Interviewer: The target is a bacterial DUF2283 domain-containing protein: MQITYDREVDALYIRFLKATVTTREVAEGIAVDYAADGRVAGIEILDANKRLKDLEVLRHVVFEETGPDTSTPT

The starting antibody Fv is: VH: EVQLVESGGGVVQPGGSLRLSCVASGFFFKYHSMNWVRQAPGKGLEWVAFVQIKGVKKYYAESVRGRFTISRDDSKNTVFLQMDSLRPEDTAIYYCAKVQPGAAVRDRGFQLDHWGQGTLVTVSS VL: QSALTQPASVSGSPGQSITISCTGTSSDVRNFDYVSWYRQHPGEAPKAIIFDASVRPSGISNRFSGSKFGNTASLTISGLQAEDEADYYCAADSSSNTLLFGGGTKVTVL

All structures and binding outcomes here are predictions, with no experimental measurements behind them.

With each chain numbered sequentially, the first step combines heavy-chain Y31R, D107T and R108Y. What do the original residues touch?

Designer: Heavy-chain Y31 nestles among target T23, E25, G29, I30, A31, E44 and L46, hydrogen-bonding to E25 and the backbone of G29 and I30. Heavy-chain D107 grazes target Q2, and heavy-chain R108 sits near the similarly charged target R15. Predicted affinity decreases sharply, so the starting design remains the reference. No reliable binding arrangement emerges, and the three effects cannot be separated.

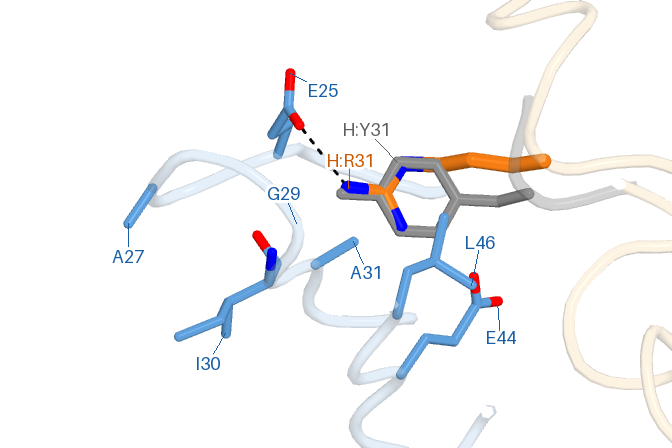
Heavy-chain Y31R is shown with the old side chain gray, the new one orange, and target residues including E25, G29, I30 and L46 blue. In every panel, a dashed line is a polar contact in that particular model; only those that persist from model to model count as bonds in the text.

Interviewer: What about heavy-chain V99D?

Designer: This CDR-H3 valine has no lasting contact with the target. The change is computed to be favorable and joins the reference. The aspartate makes no lasting contact either, but heavy-chain Q100 now rests against target T20 and hydrogen-bonds to the backbone of target V21, while heavy-chain Y31 loses its packing against target I30. The benefit may come indirectly, through loop shape.

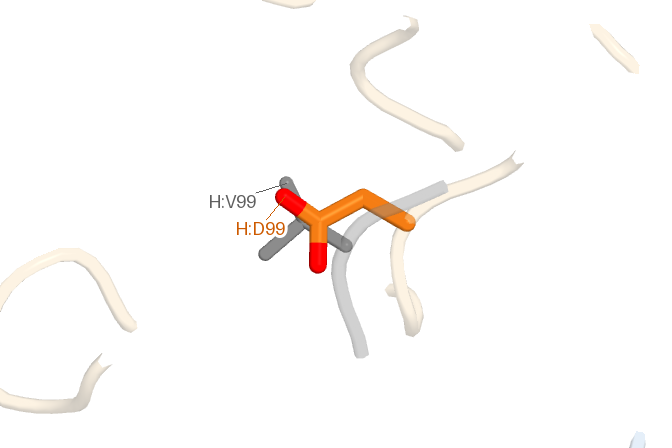
Heavy-chain V99D is shown, with no target residue near enough to draw.

Interviewer: How does heavy-chain R108Q fare?

Designer: In the reference, this arginine only brushes target R15. Predicted affinity is essentially unchanged, so arginine stays. Glutamine lies against R15 and hydrogen-bonds to it, and heavy-chain Y31 regains its packing with target I30. Exchanging a like charge for a hydrogen bond looks attractive, yet brings no evident gain here.

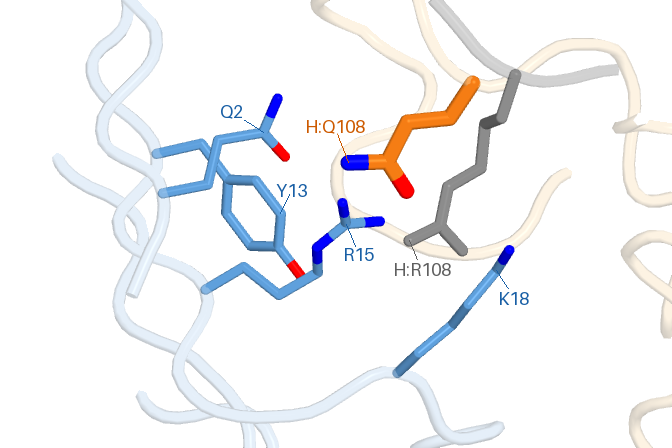
Heavy-chain R108Q appears with target Q2, Y13, R15 and K18.

Interviewer: And light-chain V55L?

Designer: That CDR-L2 valine just reaches target T20. The variant is expected to be a stronger binder and becomes the reference. Leucine settles against target A19 and T20, so its extra length probably turns a glancing contact into useful packing.

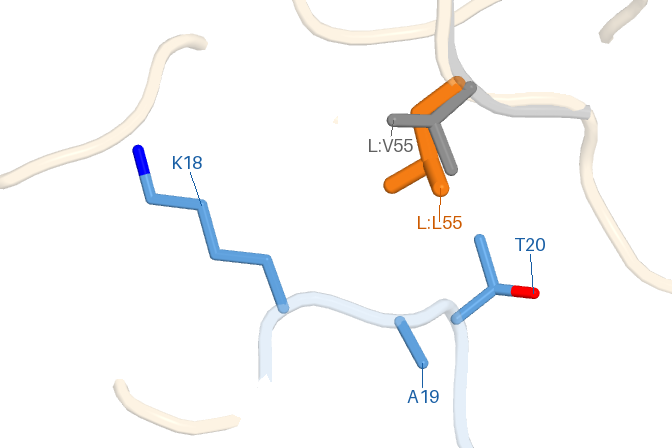
Light-chain V55L is shown beside target K18, A19 and T20.

Interviewer: What does heavy-chain D107E do?

Designer: The aspartate has no persistent target partner at this point. Predicted affinity stays about level, and the change is dropped. Glutamate keeps the charge and reaches farther, but only skims target Q2 and R15, apparently too lightly to matter.

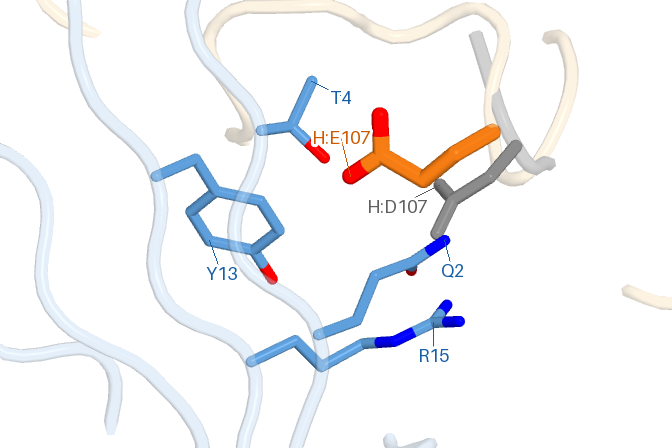
Heavy-chain D107E appears with target Q2, T4, Y13 and R15.

Interviewer: What happens with heavy-chain Y31N?

Designer: This CDR-H1 tyrosine contacts target T23, E25, G29, A31, E44 and L46, with its hydrogen bonds intact. Replacing it is computed to be highly unfavorable, and the reference stands. Asparagine retains only the L46 contact. Some packing appears elsewhere, but the backbone hydrogen bonds from heavy-chain G102 to target E44 and light-chain S58 to target T20 disappear. The site seems to need a ring that fills it while placing a hydroxyl near polar partners.

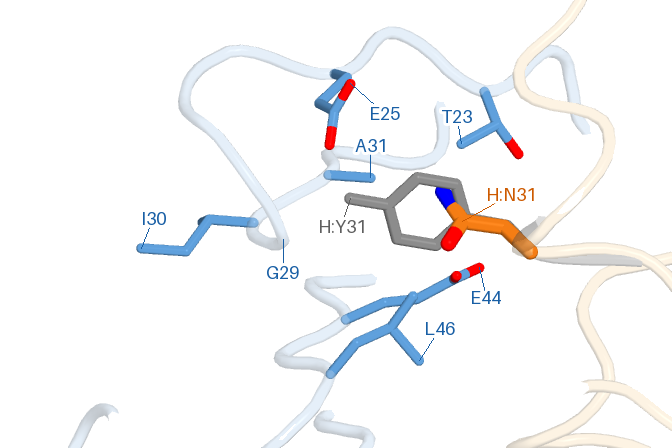
Heavy-chain Y31N is shown among target T23, E25, G29, E44 and L46.

Interviewer: The next step combines heavy-chain F28Y, K30L and I53V. How does it compare?

Designer: Heavy-chain F28 lies against target R24 and E25. Heavy-chain K30 forms a salt bridge with target E25 and touches L46, and heavy-chain I53 rests on target V9. Predicted affinity decreases, so none is kept. Tyrosine preserves the phenylalanine's contacts, leucine keeps only target L46, and valine trades target V9 for L46. The lost salt bridge is a plausible cost, though it is not isolated.

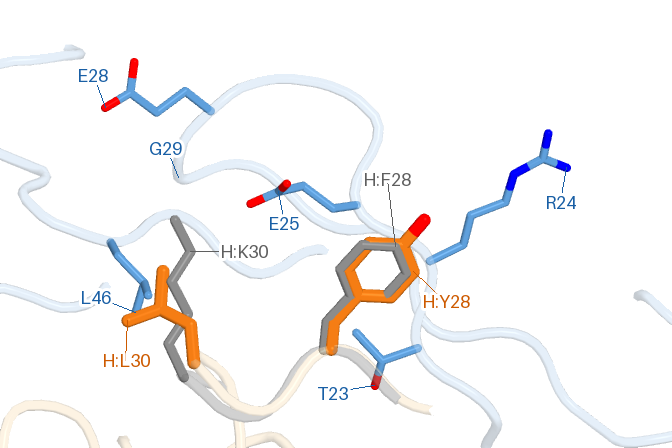
Heavy-chain F28Y and K30L appear with target R24, E25 and L46.

Interviewer: What about heavy-chain F28L and G102D with light-chain S58K?

Designer: The phenylalanine contacts target R24 and E25, while the glycine and serine make backbone hydrogen bonds to target E44 and T20, respectively. This design is expected to be a much weaker binder and is set aside. Leucine touches target T23, R24 and E25, aspartate finds no stable partner, and lysine grazes target T20 and A36. Losing the ring or either hydrogen bond could matter, as could putting an acid near target E44.

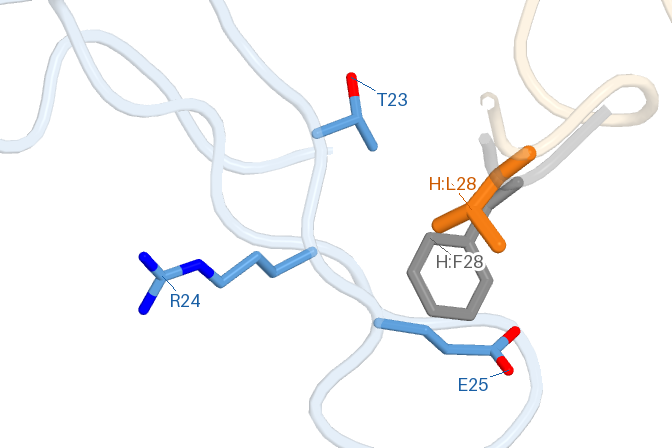
Heavy-chain F28L is shown with target T23, R24 and E25.

Interviewer: And heavy-chain K57R and A104F with light-chain P57L?

Designer: The lysine forms salt bridges with target D6 and E8, the alanine touches target D6, and the proline rests on target T20. Predicted affinity increases, and all three changes enter the reference. Arginine keeps both bridges and adds packing against E8, phenylalanine only brushes D6, and leucine stays on T20. Heavy-chain V105 loses contact with target Y13, and light-chain S58 loses its bond to target T20. These mixed contacts do not clearly explain the gain, and no single change can take the credit.

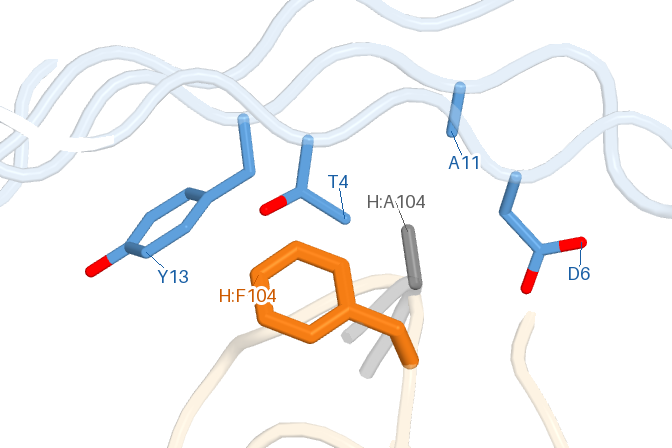
Heavy-chain A104F appears with target T4, D6, A11 and Y13.

Interviewer: How do heavy-chain F28V and P101Y fare with light-chain L55I?

Designer: The phenylalanine meets target R24 and E25, the CDR-H3 proline meets target V21 and E44, and the leucine meets target A19. The combination is computed to be unfavorable, leaving the reference in place. Valine loses R24, tyrosine trades E44 for target Y13, and isoleucine keeps A19. Target R15 gains a salt bridge with light-chain D52 but also has heavy-chain R108 nearby. The lost packing may outweigh the additions.

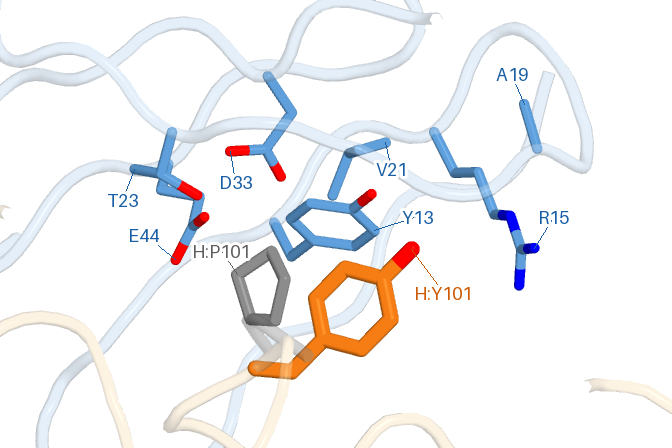
Heavy-chain P101Y is shown with target Y13, V21, D33 and E44.

Interviewer: What does heavy-chain Y31T give?

Designer: The tyrosine holds its broad site, bonded to target E25 and the backbone of G29 and I30. Predicted affinity decreases steeply, so tyrosine stays. Threonine touches only target E44 and L46, and heavy-chain K30 loses its bridge to target E25. A hydroxyl on such a short side chain probably cannot reach the same partners.

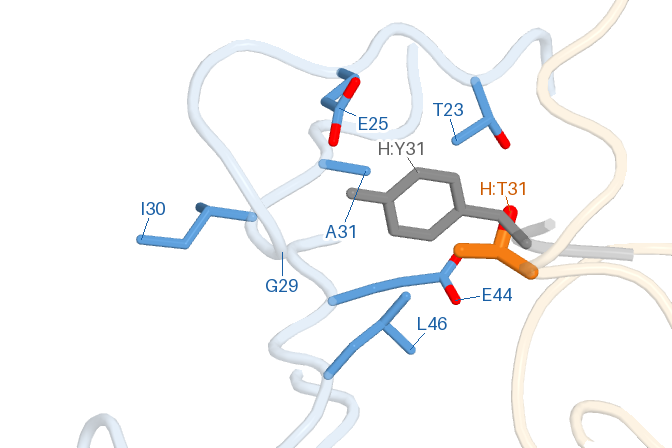
Heavy-chain Y31T appears among target E25, G29, I30, E44 and L46.

Interviewer: Suppose heavy-chain Y31N and I53L come with light-chain L55V?

Designer: Besides the tyrosine's network, that involves the isoleucine on target V9 and the leucine on target A19. The result is expected to be a far weaker binder and is discarded. The antibody shifts on the target. Asparagine bonds to target E25 and touches L46, the new leucine contacts target V9 and L46, and valine grazes target T22. Heavy-chain K30 loses its bridge and approaches the positive target K50. Since Y31N was very costly alone, it probably contributes here.

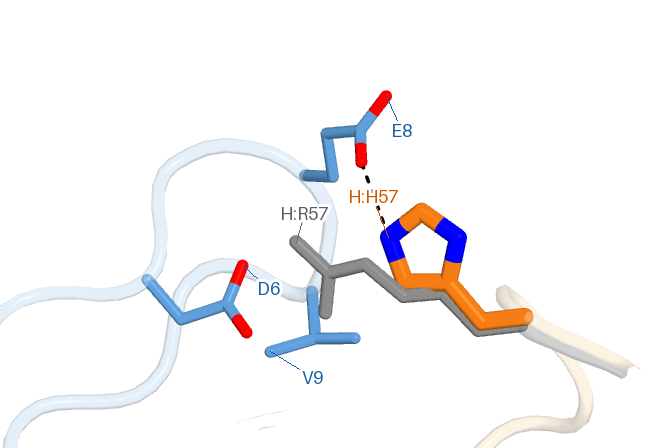
Heavy-chain R57H is shown with target D6, E8 and V9.

Interviewer: That combination is the thirteenth step. What about the twelfth, heavy-chain R57H, made from the same reference?

Designer: This CDR-H2 arginine bridges target D6 and E8 and lies against E8. Predicted affinity hardly moves, and arginine is retained. Histidine makes just a hydrogen bond to E8, which suggests that the salt bridges are dispensable, perhaps because water competes for these charges.

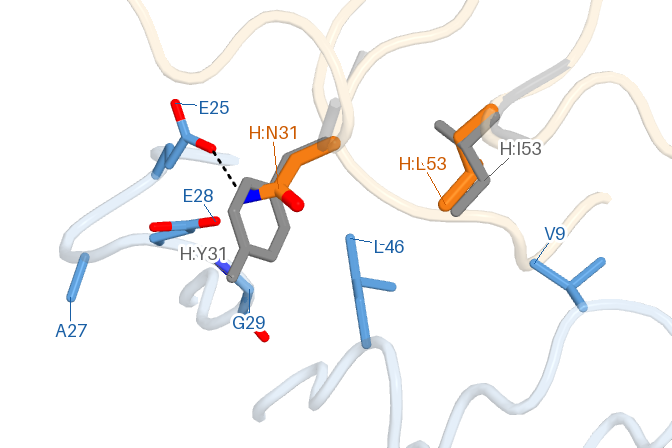
Heavy-chain Y31N and I53L appear near target V9, E25 and L46, with the old binder laid onto the new pose.

Interviewer: What follows from heavy-chain Y31L, P101I and D107N?

Designer: The tyrosine occupies its usual site, the proline contacts target V21 and E44, and the aspartate skims target Q2, T4 and R15. The step is computed to be strongly unfavorable and is not carried forward. Leucine touches target E25 and L46 without hydrogen bonds, isoleucine moves to target Y13, and asparagine has no lasting partner. Nonpolar bulk seems a poor substitute for the tyrosine, although the other changes may share the blame.

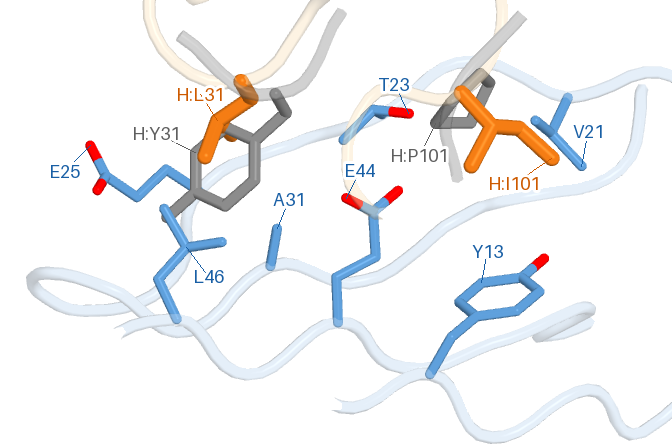
Heavy-chain Y31L and P101I are shown with target Y13, V21, E25, E44 and L46.

Interviewer: And heavy-chain F28Y and Y31W with light-chain D52N?

Designer: The two heavy-chain rings make their familiar contacts around target E25, and the aspartate forms a salt bridge with target K18. Predicted affinity decreases greatly, so the reference holds. The new tyrosine keeps target R24 and E25. Tryptophan packs widely and bonds to E25, but lacks the bonds to the backbone of target G29 and I30, and asparagine lets go of K18. Either polar loss could help explain the drop.

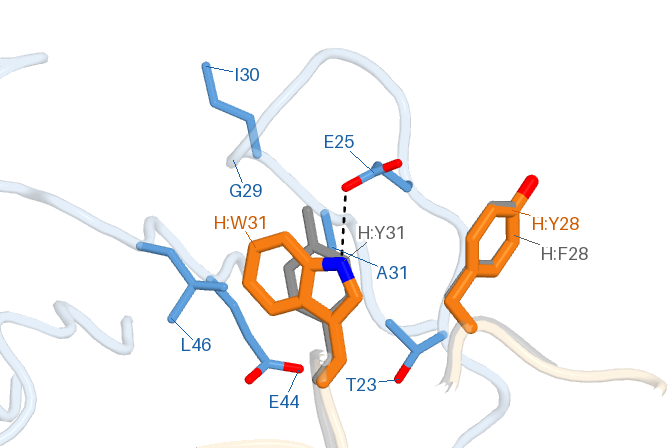
Heavy-chain Y31W and F28Y appear with target T23, E25, G29, I30 and L46.

Interviewer: How about heavy-chain K30Q, V56Y and A103N?

Designer: The lysine bridges target E25 and touches L46, the valine rests on target E8 and V9, and the alanine has no regular contact. This variant is expected to be a much weaker binder and is left behind. Glutamine reduces the bridge to a hydrogen bond, tyrosine keeps the valine's partners, and heavy-chain R57 loses its packing against target E8. Asparagine bonds to the backbone of target T4 and A11 and touches A11, L12 and Y13. Lost charge or crowding might outweigh those new contacts.

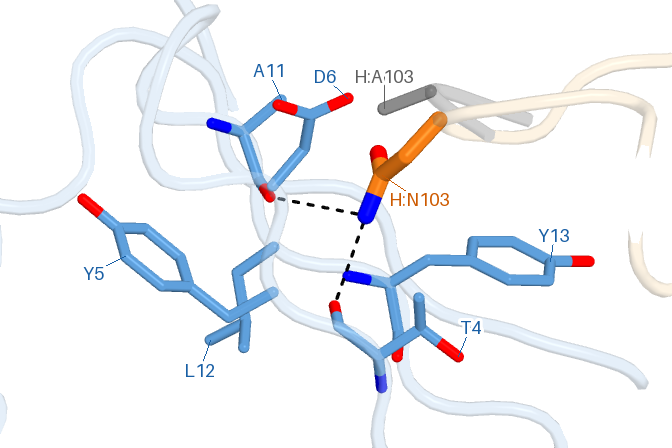
Heavy-chain A103N is shown with target T4, A11, L12 and Y13.

Interviewer: What does heavy-chain F28L do alone?

Designer: The ring lies against target R24 and E25. Its replacement is computed to be very unfavorable, so phenylalanine stays. Leucine keeps both partners and adds target T23, so the contacts do not explain the loss. A flat ring may fit this surface better. The change could account for much of the earlier drop in combination with heavy-chain G102D and light-chain S58K.

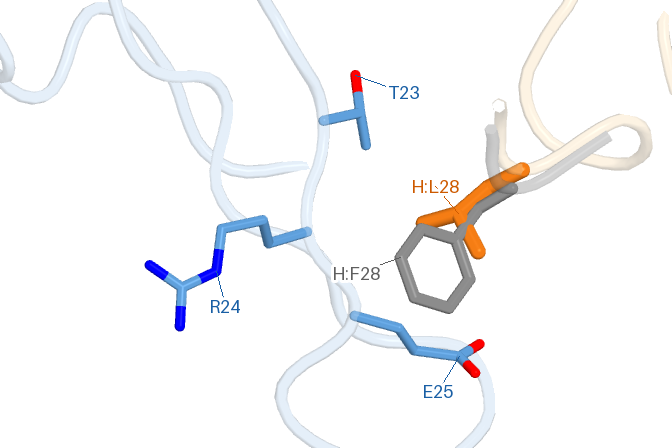
Heavy-chain F28L appears beside target T23, R24 and E25.

Interviewer: And heavy-chain I53W?

Designer: This CDR-H2 isoleucine sits on target V9. Predicted affinity decreases sharply, and the reference is kept. Tryptophan reaches target V9, L46 and D47, but the antibody shifts. Heavy-chain D107 gains a salt bridge to target R15, while heavy-chain Q52 and K54 lose their hydrogen bonds to target D6 and the V9 backbone, respectively. The bulky ring probably pushes its neighbors out of position.

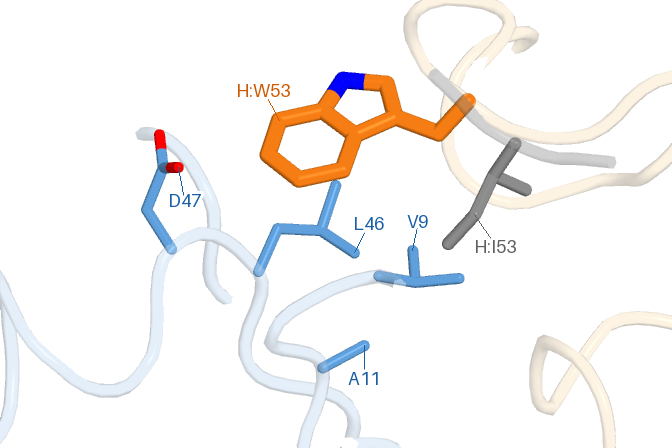
Heavy-chain I53W is shown with target V9, A11, L46 and D47.

Interviewer: Which design comes out best overall?

Designer: The one carrying heavy-chain K57R, V99D and A104F with light-chain V55L and P57L. It is expected to be a much stronger binder than the start, and its interface is predicted with confidence: VH: EVQLVESGGGVVQPGGSLRLSCVASGFFFKYHSMNWVRQAPGKGLEWVAFVQIKGVRKYYAESVRGRFTISRDDSKNTVFLQMDSLRPEDTAIYYCAKDQPGAFVRDRGFQLDHWGQGTLVTVSS VL: QSALTQPASVSGSPGQSITISCTGTSSDVRNFDYVSWYRQHPGEAPKAIIFDASLRLSGISNRFSGSKFGNTASLTISGLQAEDEADYYCAADSSSNTLLFGGGTKVTVL

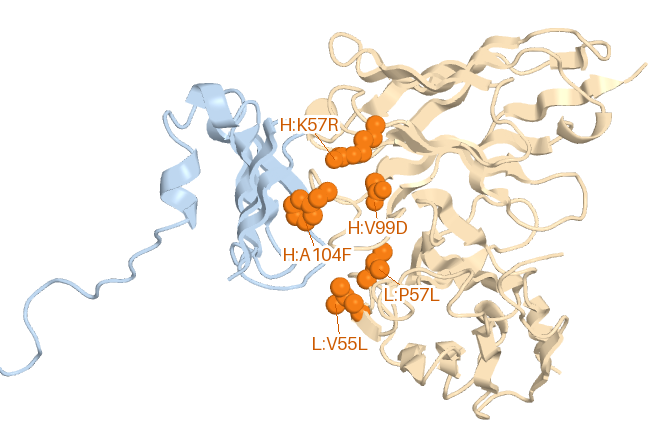
The whole final complex shows the target in pale blue, the binder in pale orange, and side chains that differ from the start as orange spheres.

Interviewer: What does this target want from a binder?

Designer: The predictions favor tyrosine at heavy-chain 31, combining broad packing with hydrogen bonds to target E25 and the G29 and I30 backbone. Beside it, they favor phenylalanine at heavy-chain 28 and, less certainly, lysine at heavy-chain 30 to pair with target E25.

Around target V9, they favor the moderate size of heavy-chain I53, with its neighbors' hydrogen bonds intact. Heavy-chain 57 accepts arginine or histidine opposite target E8. Near target A19 to V21, they favor leucine at light-chain 55 and aspartate at heavy-chain 99, which may help position heavy-chain Q100. Heavy-chain P101 and light-chain D52 also carry contacts, though neither is changed alone.

They argue against replacing heavy-chain Y31, removing the ring at heavy-chain 28, or putting tryptophan at heavy-chain 53. Extra contacts from heavy-chain 107 and 108 offer little predicted benefit.